# Side-chain changes in a nanobody against MraZ

The target is MraZ, a bacterial transcriptional regulator, and the binder is a 113-residue nanobody.

Target sequence: MFIGEYSHSIDEKGRLSVPVKFRADLATGAVLTRGLDGCLWLYTVEEWQKIADEVSALPITQKKARSFSRFVLSGAMDLNLDKAGRINCPKYLNDYAGIKNKVVITGMHNRLEIWAEEKWSKFRDEMEKNSDEVAEELENIGF

Starting nanobody: DVQLQASGGGSVQAGGSLRLSCVASQNAPGILFVGWYRQVPGSQRERVALIIDGIDFVAGSVEGRFTISRDNAKNSIYLQMNNLKPEDSAVYYCRATMKKDYWGQGTQVTVSS

The two are predicted to dock like this:
């Protein structure tokens, strides 16, 4: 189970330290892909396999399903933690997410999300500034 | 261990509506996806609707007629079925996938012409 918020940095070679708390769960491998809202999603291999199987079975005749499949599956990269507990984030994923140096890693139960710090700060500021409005929007969405 | 209880099935005439409910026995924050499947005797179980990462999909055969939704406060997922057709008659099963798959016991939907 992934929970919490952690500030970190990505180095010039695209390496990012995974919080020690999560390293055991990712020890057998991880998958990094594009996330919605301009972040990256990081799954265990086991969780990823279940997602990939379901996404691959989506109705190919529907544009929404094809778009989601390409977005999630075609950009996915399997990777492993190195000896120091770091993952190597490929440039194309960093570019998609706007990641240059400072990141925030957030736990979303079934995945980790990796955000450029600037994007996450804007999101968090909007949440704090408009807390009643955001809560109302979430209730209207039903999730 | 999570248990899923499906309900809301029944008999309805073609063109009618039903709302299926599936309640989880406990809060399950590690869910990867949830869905509704259906099966007629002698056929394979087919996926009707899915929610994955907050995005909903429905099968082409029910597009525009069925809607899946989730209420985390009630540990529930729903399937709203509108403009029902006789070919929609089946046993409907809810599914939640976490570390393993959990299935509801099924609820019968019968649509008469």
């Amino acid at each position: 189970m992934f929970i919490g918020e952690y500030s970190h940095s990505i180095d010039e070679k695209g390496r990012l330290s995974v919080p020690v708390k999560f390293r055991a769960d990712l020890a057998t491998g991880a998958v990094l892909t594009r996330g919605l809202d301009g972040c990256l999603w990081l799954y265990t291999v086991e969780e990823w396999q279940k997602i990939a199987d379901e996404v691959s079975a989506l109705p190919i005749t529907q544009k929404k399903a094809r778009s989601f499949s390409r977005f999630v599956l075609s950009g996915a990269m399997d990777l492993n933690l190195d000896k120091a507990g770091r993952i190597n984030c490929p440039k194309y994923l960093n570019d998609y997410a706007g990641i240059k140096n400072k990141v925030v890693i957030t736990g979303m139960h079934n995945r980790l999300e990796i955000w450029a710090e600037e994007k996450w700060s804007k999101f968090r500021d909007e949440m704090e500034k408009n807390s009643d409005e955001v809560a109302e929007e979430l209730e209207n969405i039903g999730f | 261990d999570v248990q899923l209880q499906a309900s809301g099935g029944g008999s309805v005439q073609a063109g009618g509506s039903l709302r299926l409910s599936c309640v989880a026995s406990q809060n399950a924050p590690g869910i990867l996806f949830v869905g509704w499947y259906r099966q007629v005797p002698g056929s394979q179980r087919e996926r009707v609707a899915l929610i994955i990462d907050g995005i909903d999909f429905v099968a082409g055969s029910v597009e525009g007629r069925f809607t899946i939704s989730r209420d985390n406060a009630k540990n529930s997922i729903y399937l709203q079925m509108n403009n029902l057709k006789p070919e929609d008659s089946a046993v409907y099963y809810c599914r939640a996938t976490m570390k393993k798959d959990y299935w509801g016991q099924g609820t019968q939907v019968t649509v008469s012409s």

The site on MraZ combines a helical surface (including Glu47, Lys50, Ile51, Glu54, Lys64 and Phe68), strand residues Leu36, Trp41 and Tyr43, and loop residues such as Leu58, His109, Asn110 and Arg111. Numbering is sequential along each chain, with no antibody scheme.

Every structure and binding outcome here is computed, not measured. Each mutant is compared with its parent, the best design up to that point.

## 1. Position 97

What follows from changing Thr97 to Tyr in CDR3?

The change is predicted to improve binding. Thr97 only grazes target Lys50, whereas Tyr97 packs against it, probably because a broad ring suits the lysine's long hydrocarbon stem. Nearby, binder Leu32 shifts from target Lys50 to Ile51, and binder Met98 loses its backbone hydrogen bond to that lysine. This mutant becomes the parent.

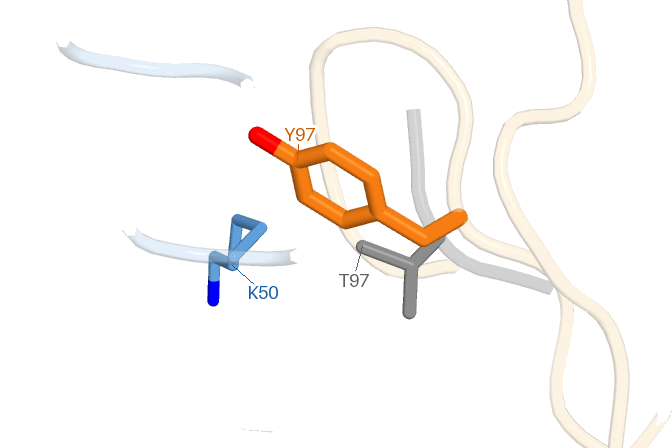
Thr97 to Tyr beside target Lys50, with the old side chain gray, the new one orange and target residues blue. Only one of the repeated predictions is pictured each time, with dashes for its possible hydrogen bonds; the discussion ignores those that don't recur across predictions.

## 2. Positions 30 and 56

How do Gly30 to Ile in CDR1 and Asp56 to Thr in CDR2 fare together?

They are computed to be strongly unfavorable, leaving no reliable bound model. In the parent, Gly30 lies at the edge of target His109 and Asn110, while Asp56 holds target Lys64 by a salt bridge and a backbone hydrogen bond. Isoleucine may crowd the loop, and threonine cannot supply the charge, but the two effects cannot be separated.

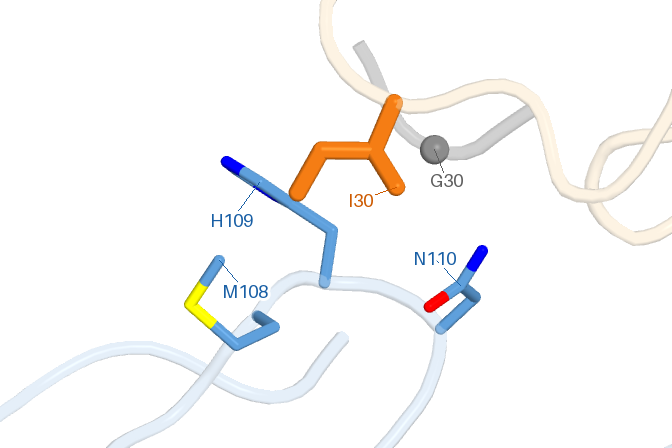
Gly30 to Ile, laid onto the parent's pose, near target Met108, His109 and Asn110.

## 3. Position 29

What is the effect of Pro29 to Leu in CDR1?

The calculation disfavors it. Leucine packs on target His109, which proline only brushes, but binder Tyr37 loses its hydrogen bond to target Glu54 and binder Asn72 leaves target Gly142. Proline's rigidity may help position the loop, which could matter more than extra packing.

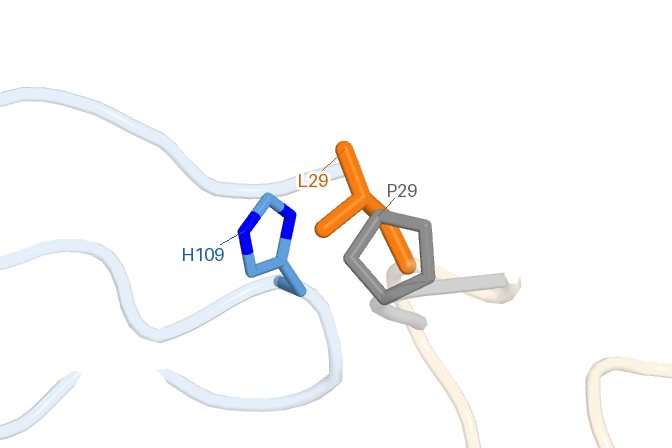
Pro29 to Leu beside target His109.

## 4. Position 28

How does the design respond to Ala28 to Thr in CDR1?

Predicted binding stays about the same. Alanine scarcely reaches the target's last residue, Phe143, and threonine has no consistent partner. Binder Asn72 again leaves target Gly142, so that contact appears dispensable. The parent is kept.

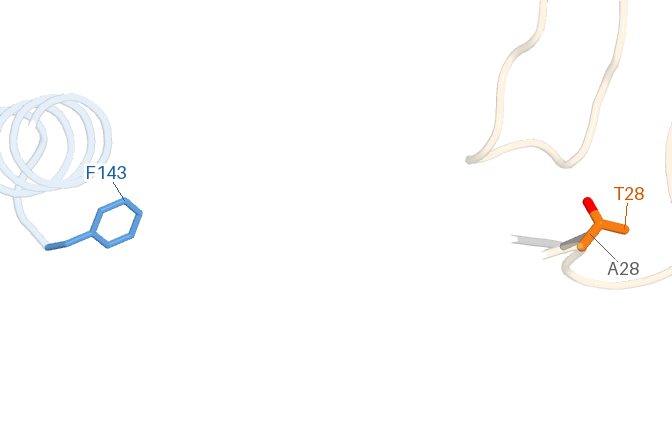
Ala28 to Thr near target Phe143.

## 5. Position 97

What happens when Tyr97 in CDR3 is changed to His?

This is predicted to impair binding. Histidine still packs on target Lys50 and adds a hydrogen bond to target Glu47. However, binder Asp101 loses its salt bridge to that lysine, and binder Ile52 comes away from target Ile51. Tyrosine's larger ring may support the surrounding contacts better than either histidine or threonine.

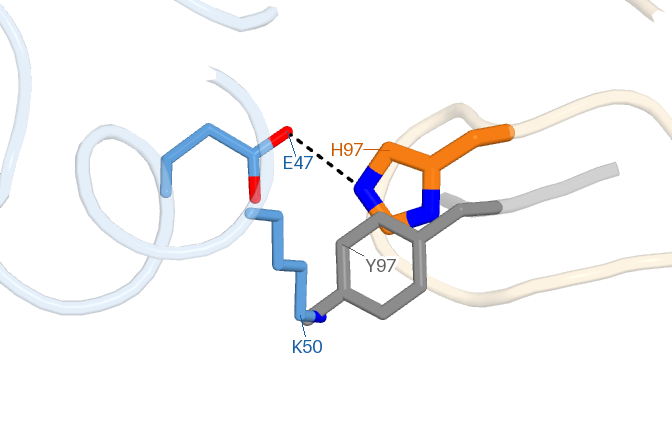
Tyr97 to His with target Glu47 and Lys50.

## 6. Position 33

What comes of Phe33 to Leu in CDR1?

The change is computed to be unfavorable. Phenylalanine spans target Lys50 and Glu54, while leucine covers only the glutamate. Binder Leu32 picks up the lysine, but binder Tyr37 and Arg47 each lose a hydrogen bond to target Glu54, and binder Ile52 loses target Ile51. The flat ring probably helps seat the nanobody along this helix.

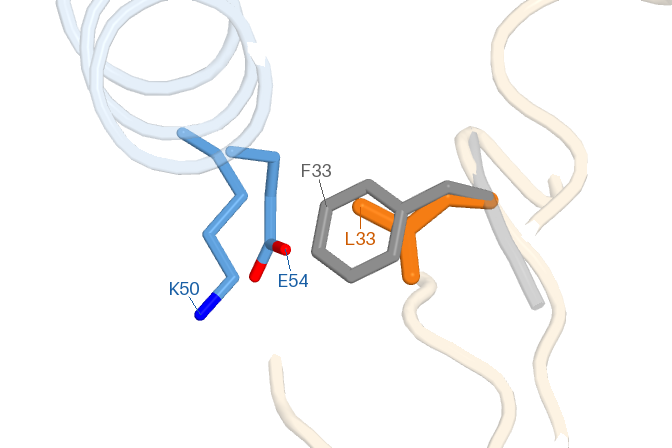
Phe33 to Leu against target Lys50 and Glu54.

## 7. Position 27

How does Asn27 to Arg in CDR1 compare with the parent?

The calculation finds little difference. Asparagine hydrogen-bonds to the backbone of target Phe143, whereas arginine finds no lasting partner. This again suggests that contacts with the target's tail contribute little, and the change is not kept.

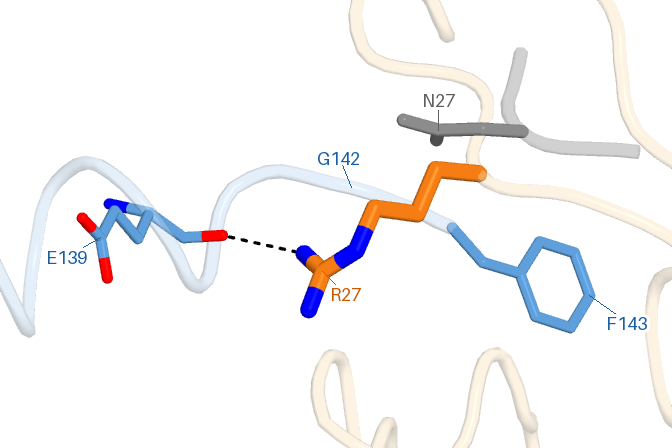
Asn27 to Arg near target Glu139, Gly142 and Phe143.

## 8. Position 31

What does Ile31 to Val do in CDR1?

It is computed to be roughly neutral. Both side chains pack on target Phe143, although the backbone hydrogen bond to target Asn110 disappears with valine. Either branched hydrophobic residue seems adequate, and Ile31 stays.

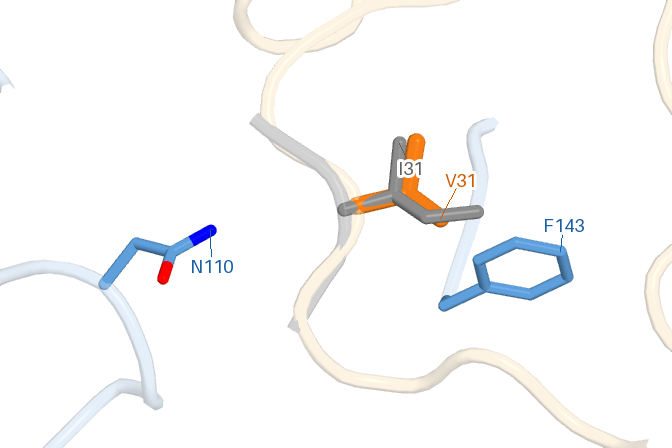
Ile31 to Val with target Asn110 and Phe143.

## 9. Position 32

What is the result of Leu32 to Phe in CDR1?

No clear change in binding is predicted. Leucine packs on target Glu47, Ile51 and Asn110, and phenylalanine keeps the last two. Binder Tyr97 takes over the glutamate, while binder Ile52 loses target Ile51. The added bulk appears merely to redistribute contacts, so the parent stands.

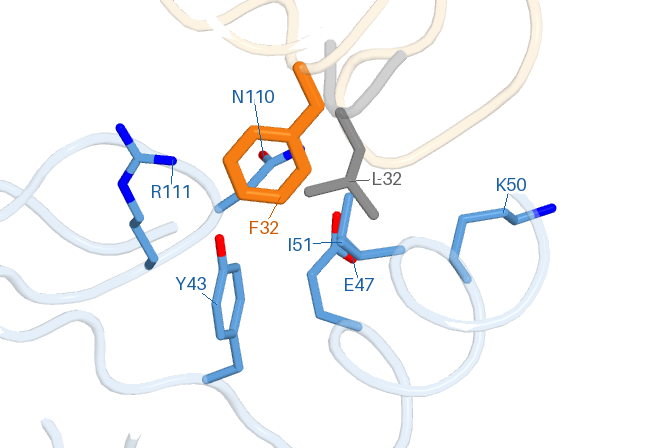
Leu32 to Phe among target residues including Glu47, Ile51 and Asn110.

## 10. Positions 28 and 98

What happens when Ala28 to Thr in CDR1 accompanies Met98 to Arg in CDR3?

The pair leaves computed binding essentially unchanged and is not kept. Neither new side chain holds a target contact, and Met98 has none to lose. The bonds from binder Tyr37 to target Glu54 and from binder Asp101 to target Lys50 both disappear, so their loss alone is unlikely to explain the earlier setbacks.

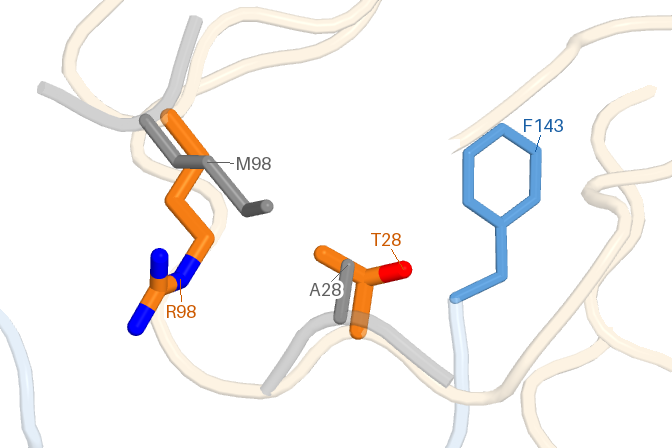
Ala28 to Thr and Met98 to Arg, with target Phe143.

## 11. Position 50

How does the nanobody fare with Leu50 to Lys in CDR2?

The calculation strongly disfavors this mutant and yields no dependable complex. Leucine only lightly touches target Glu54 and Leu58. Lysine might seem a natural partner for the glutamate, but binder Arg47 and Arg95 already pair with it. A further charge may crowd this cluster or disturb the nanobody's own packing.

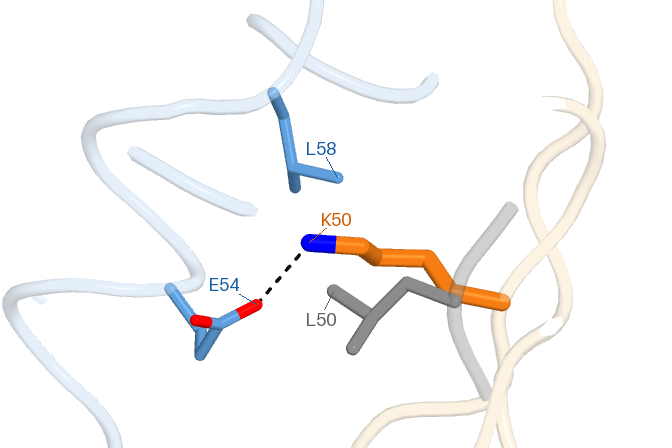
Leu50 to Lys near target Glu54 and Leu58.

## 12. Position 32

What follows from Leu32 to Ser in CDR1?

This change is computed to be favorable. Leucine's packing on target Glu47, Ile51 and Asn110 gives way to hydrogen bonds with the glutamate and asparagine. A small hydroxyl probably suits these polar neighbors better than leucine or phenylalanine, even though binder Ile55 loses its contact with target Leu36. Ser32 joins Tyr97 in the new parent.

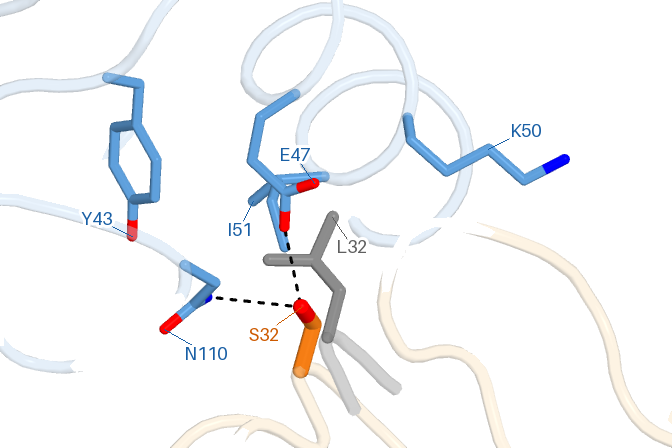
Leu32 to Ser among target residues including Glu47, Ile51 and Asn110.

## 13. Positions 28 and 99

What is the effect of Ala28 to Thr in CDR1 with Lys99 to Phe in CDR3?

Together they are predicted to improve binding. Position 28 has no stable target contact before or after. Lys99 skims target Met1 and His109, while Phe99 packs on the methionine, a good hydrophobic match. Thr28 alone is neutral in an earlier parent, which points toward the phenylalanine, but Phe99 is never tested alone. Both changes are carried forward.

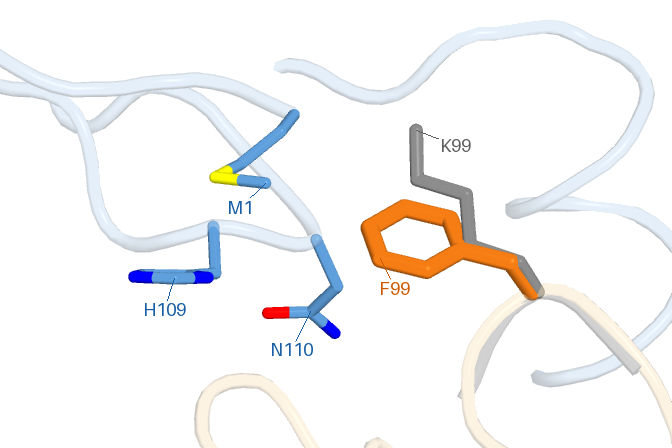
Lys99 to Phe with target Met1, His109 and Asn110.

## 14. Positions 29 and 52

How do Pro29 to Asn in CDR1 and Ile52 to Thr in CDR2 perform?

Binding is predicted to be severely impaired. Asparagine gives up proline's packing on target His109. Threonine keeps target Phe68 but loses Ile51, placing a polar group on a hydrophobic patch. Despite some new contacts elsewhere, binder Phe33 leaves target Lys50, and binder Tyr37 and Arg47 each lose a hydrogen bond to target Glu54. Either change, or both, could be responsible.

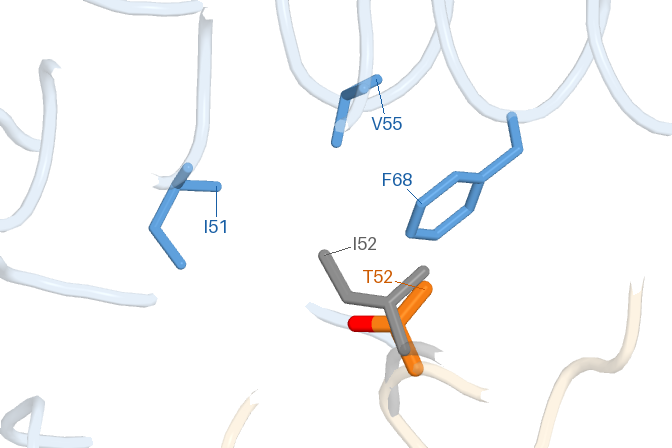
Ile52 to Thr beside target Ile51, Val55 and Phe68.

## 15. Positions 50 and 52

What comes of Leu50 to Asp with Ile52 to Val, both in CDR2?

The pair is computed to be highly unfavorable, with no credible binding arrangement. Aspartate could repel target Glu54, which Leu50 lightly touches, and valine may fall short of isoleucine's packing on target Ile51 and Phe68. Neither is tested alone, although the result fits the earlier lysine mutant in suggesting that position 50 tolerates charge poorly.

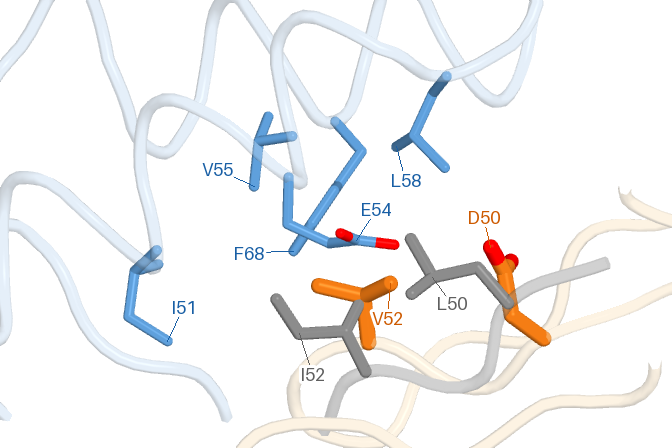
Leu50 to Asp and Ile52 to Val near target Ile51, Glu54, Val55, Leu58 and Phe68.

## The best design

Mutant 13 is the best overall, carrying Ala28 to Thr, Leu32 to Ser, Thr97 to Tyr and Lys99 to Phe. Its predicted binding is far better than the starting nanobody's, though the modelled interface is only moderately certain.

Final sequence: DVQLQASGGGSVQAGGSLRLSCVASQNTPGISFVGWYRQVPGSQRERVALIIDGIDFVAGSVEGRFTISRDNAKNSIYLQMNNLKPEDSAVYYCRAYMFKDYWGQGTQVTVSS

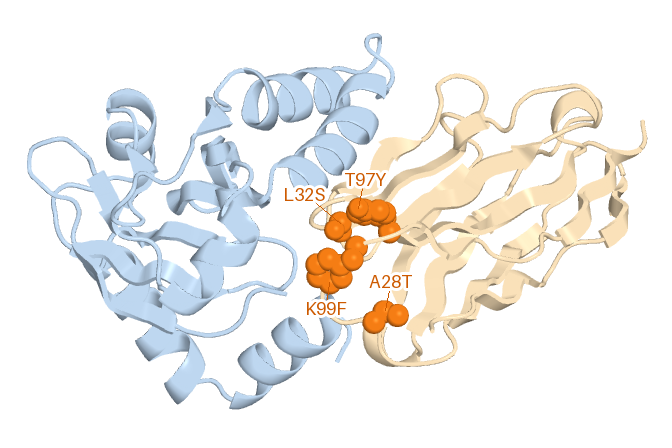
The final complex, with the target pale blue, the binder pale orange and side chains that differ from the start as orange spheres.

## What MraZ wants from a binder

The predictions favor aromatic rings at binder positions 33 and 97 against the stem of target Lys50, and a small hydrogen-bonding serine at 32 for target Glu47 and Asn110. Phe99 against target Met1 is favored in company with Thr28.

In the final model, binder Ile52, Ile55 and Phe57 cover the hydrophobic patch around target Phe68. Binder Tyr37, Arg47 and Arg95 engage target Glu54, while binder Asp53, Asp56 and Asp101 pair with target Arg111, Lys64 and Lys50, respectively. Most of these are never changed individually, so their importance is inferred.

The calculations argue against charge at binder position 50, smaller replacements for Phe33 or Tyr97, and replacing Pro29. Paired changes also suggest keeping Gly30, Ile52 and Asp56. Binder positions 27, 28, 31 and 98 appear tolerant of the changes tried, and contacts with the target's C-terminal tail seem to offer little.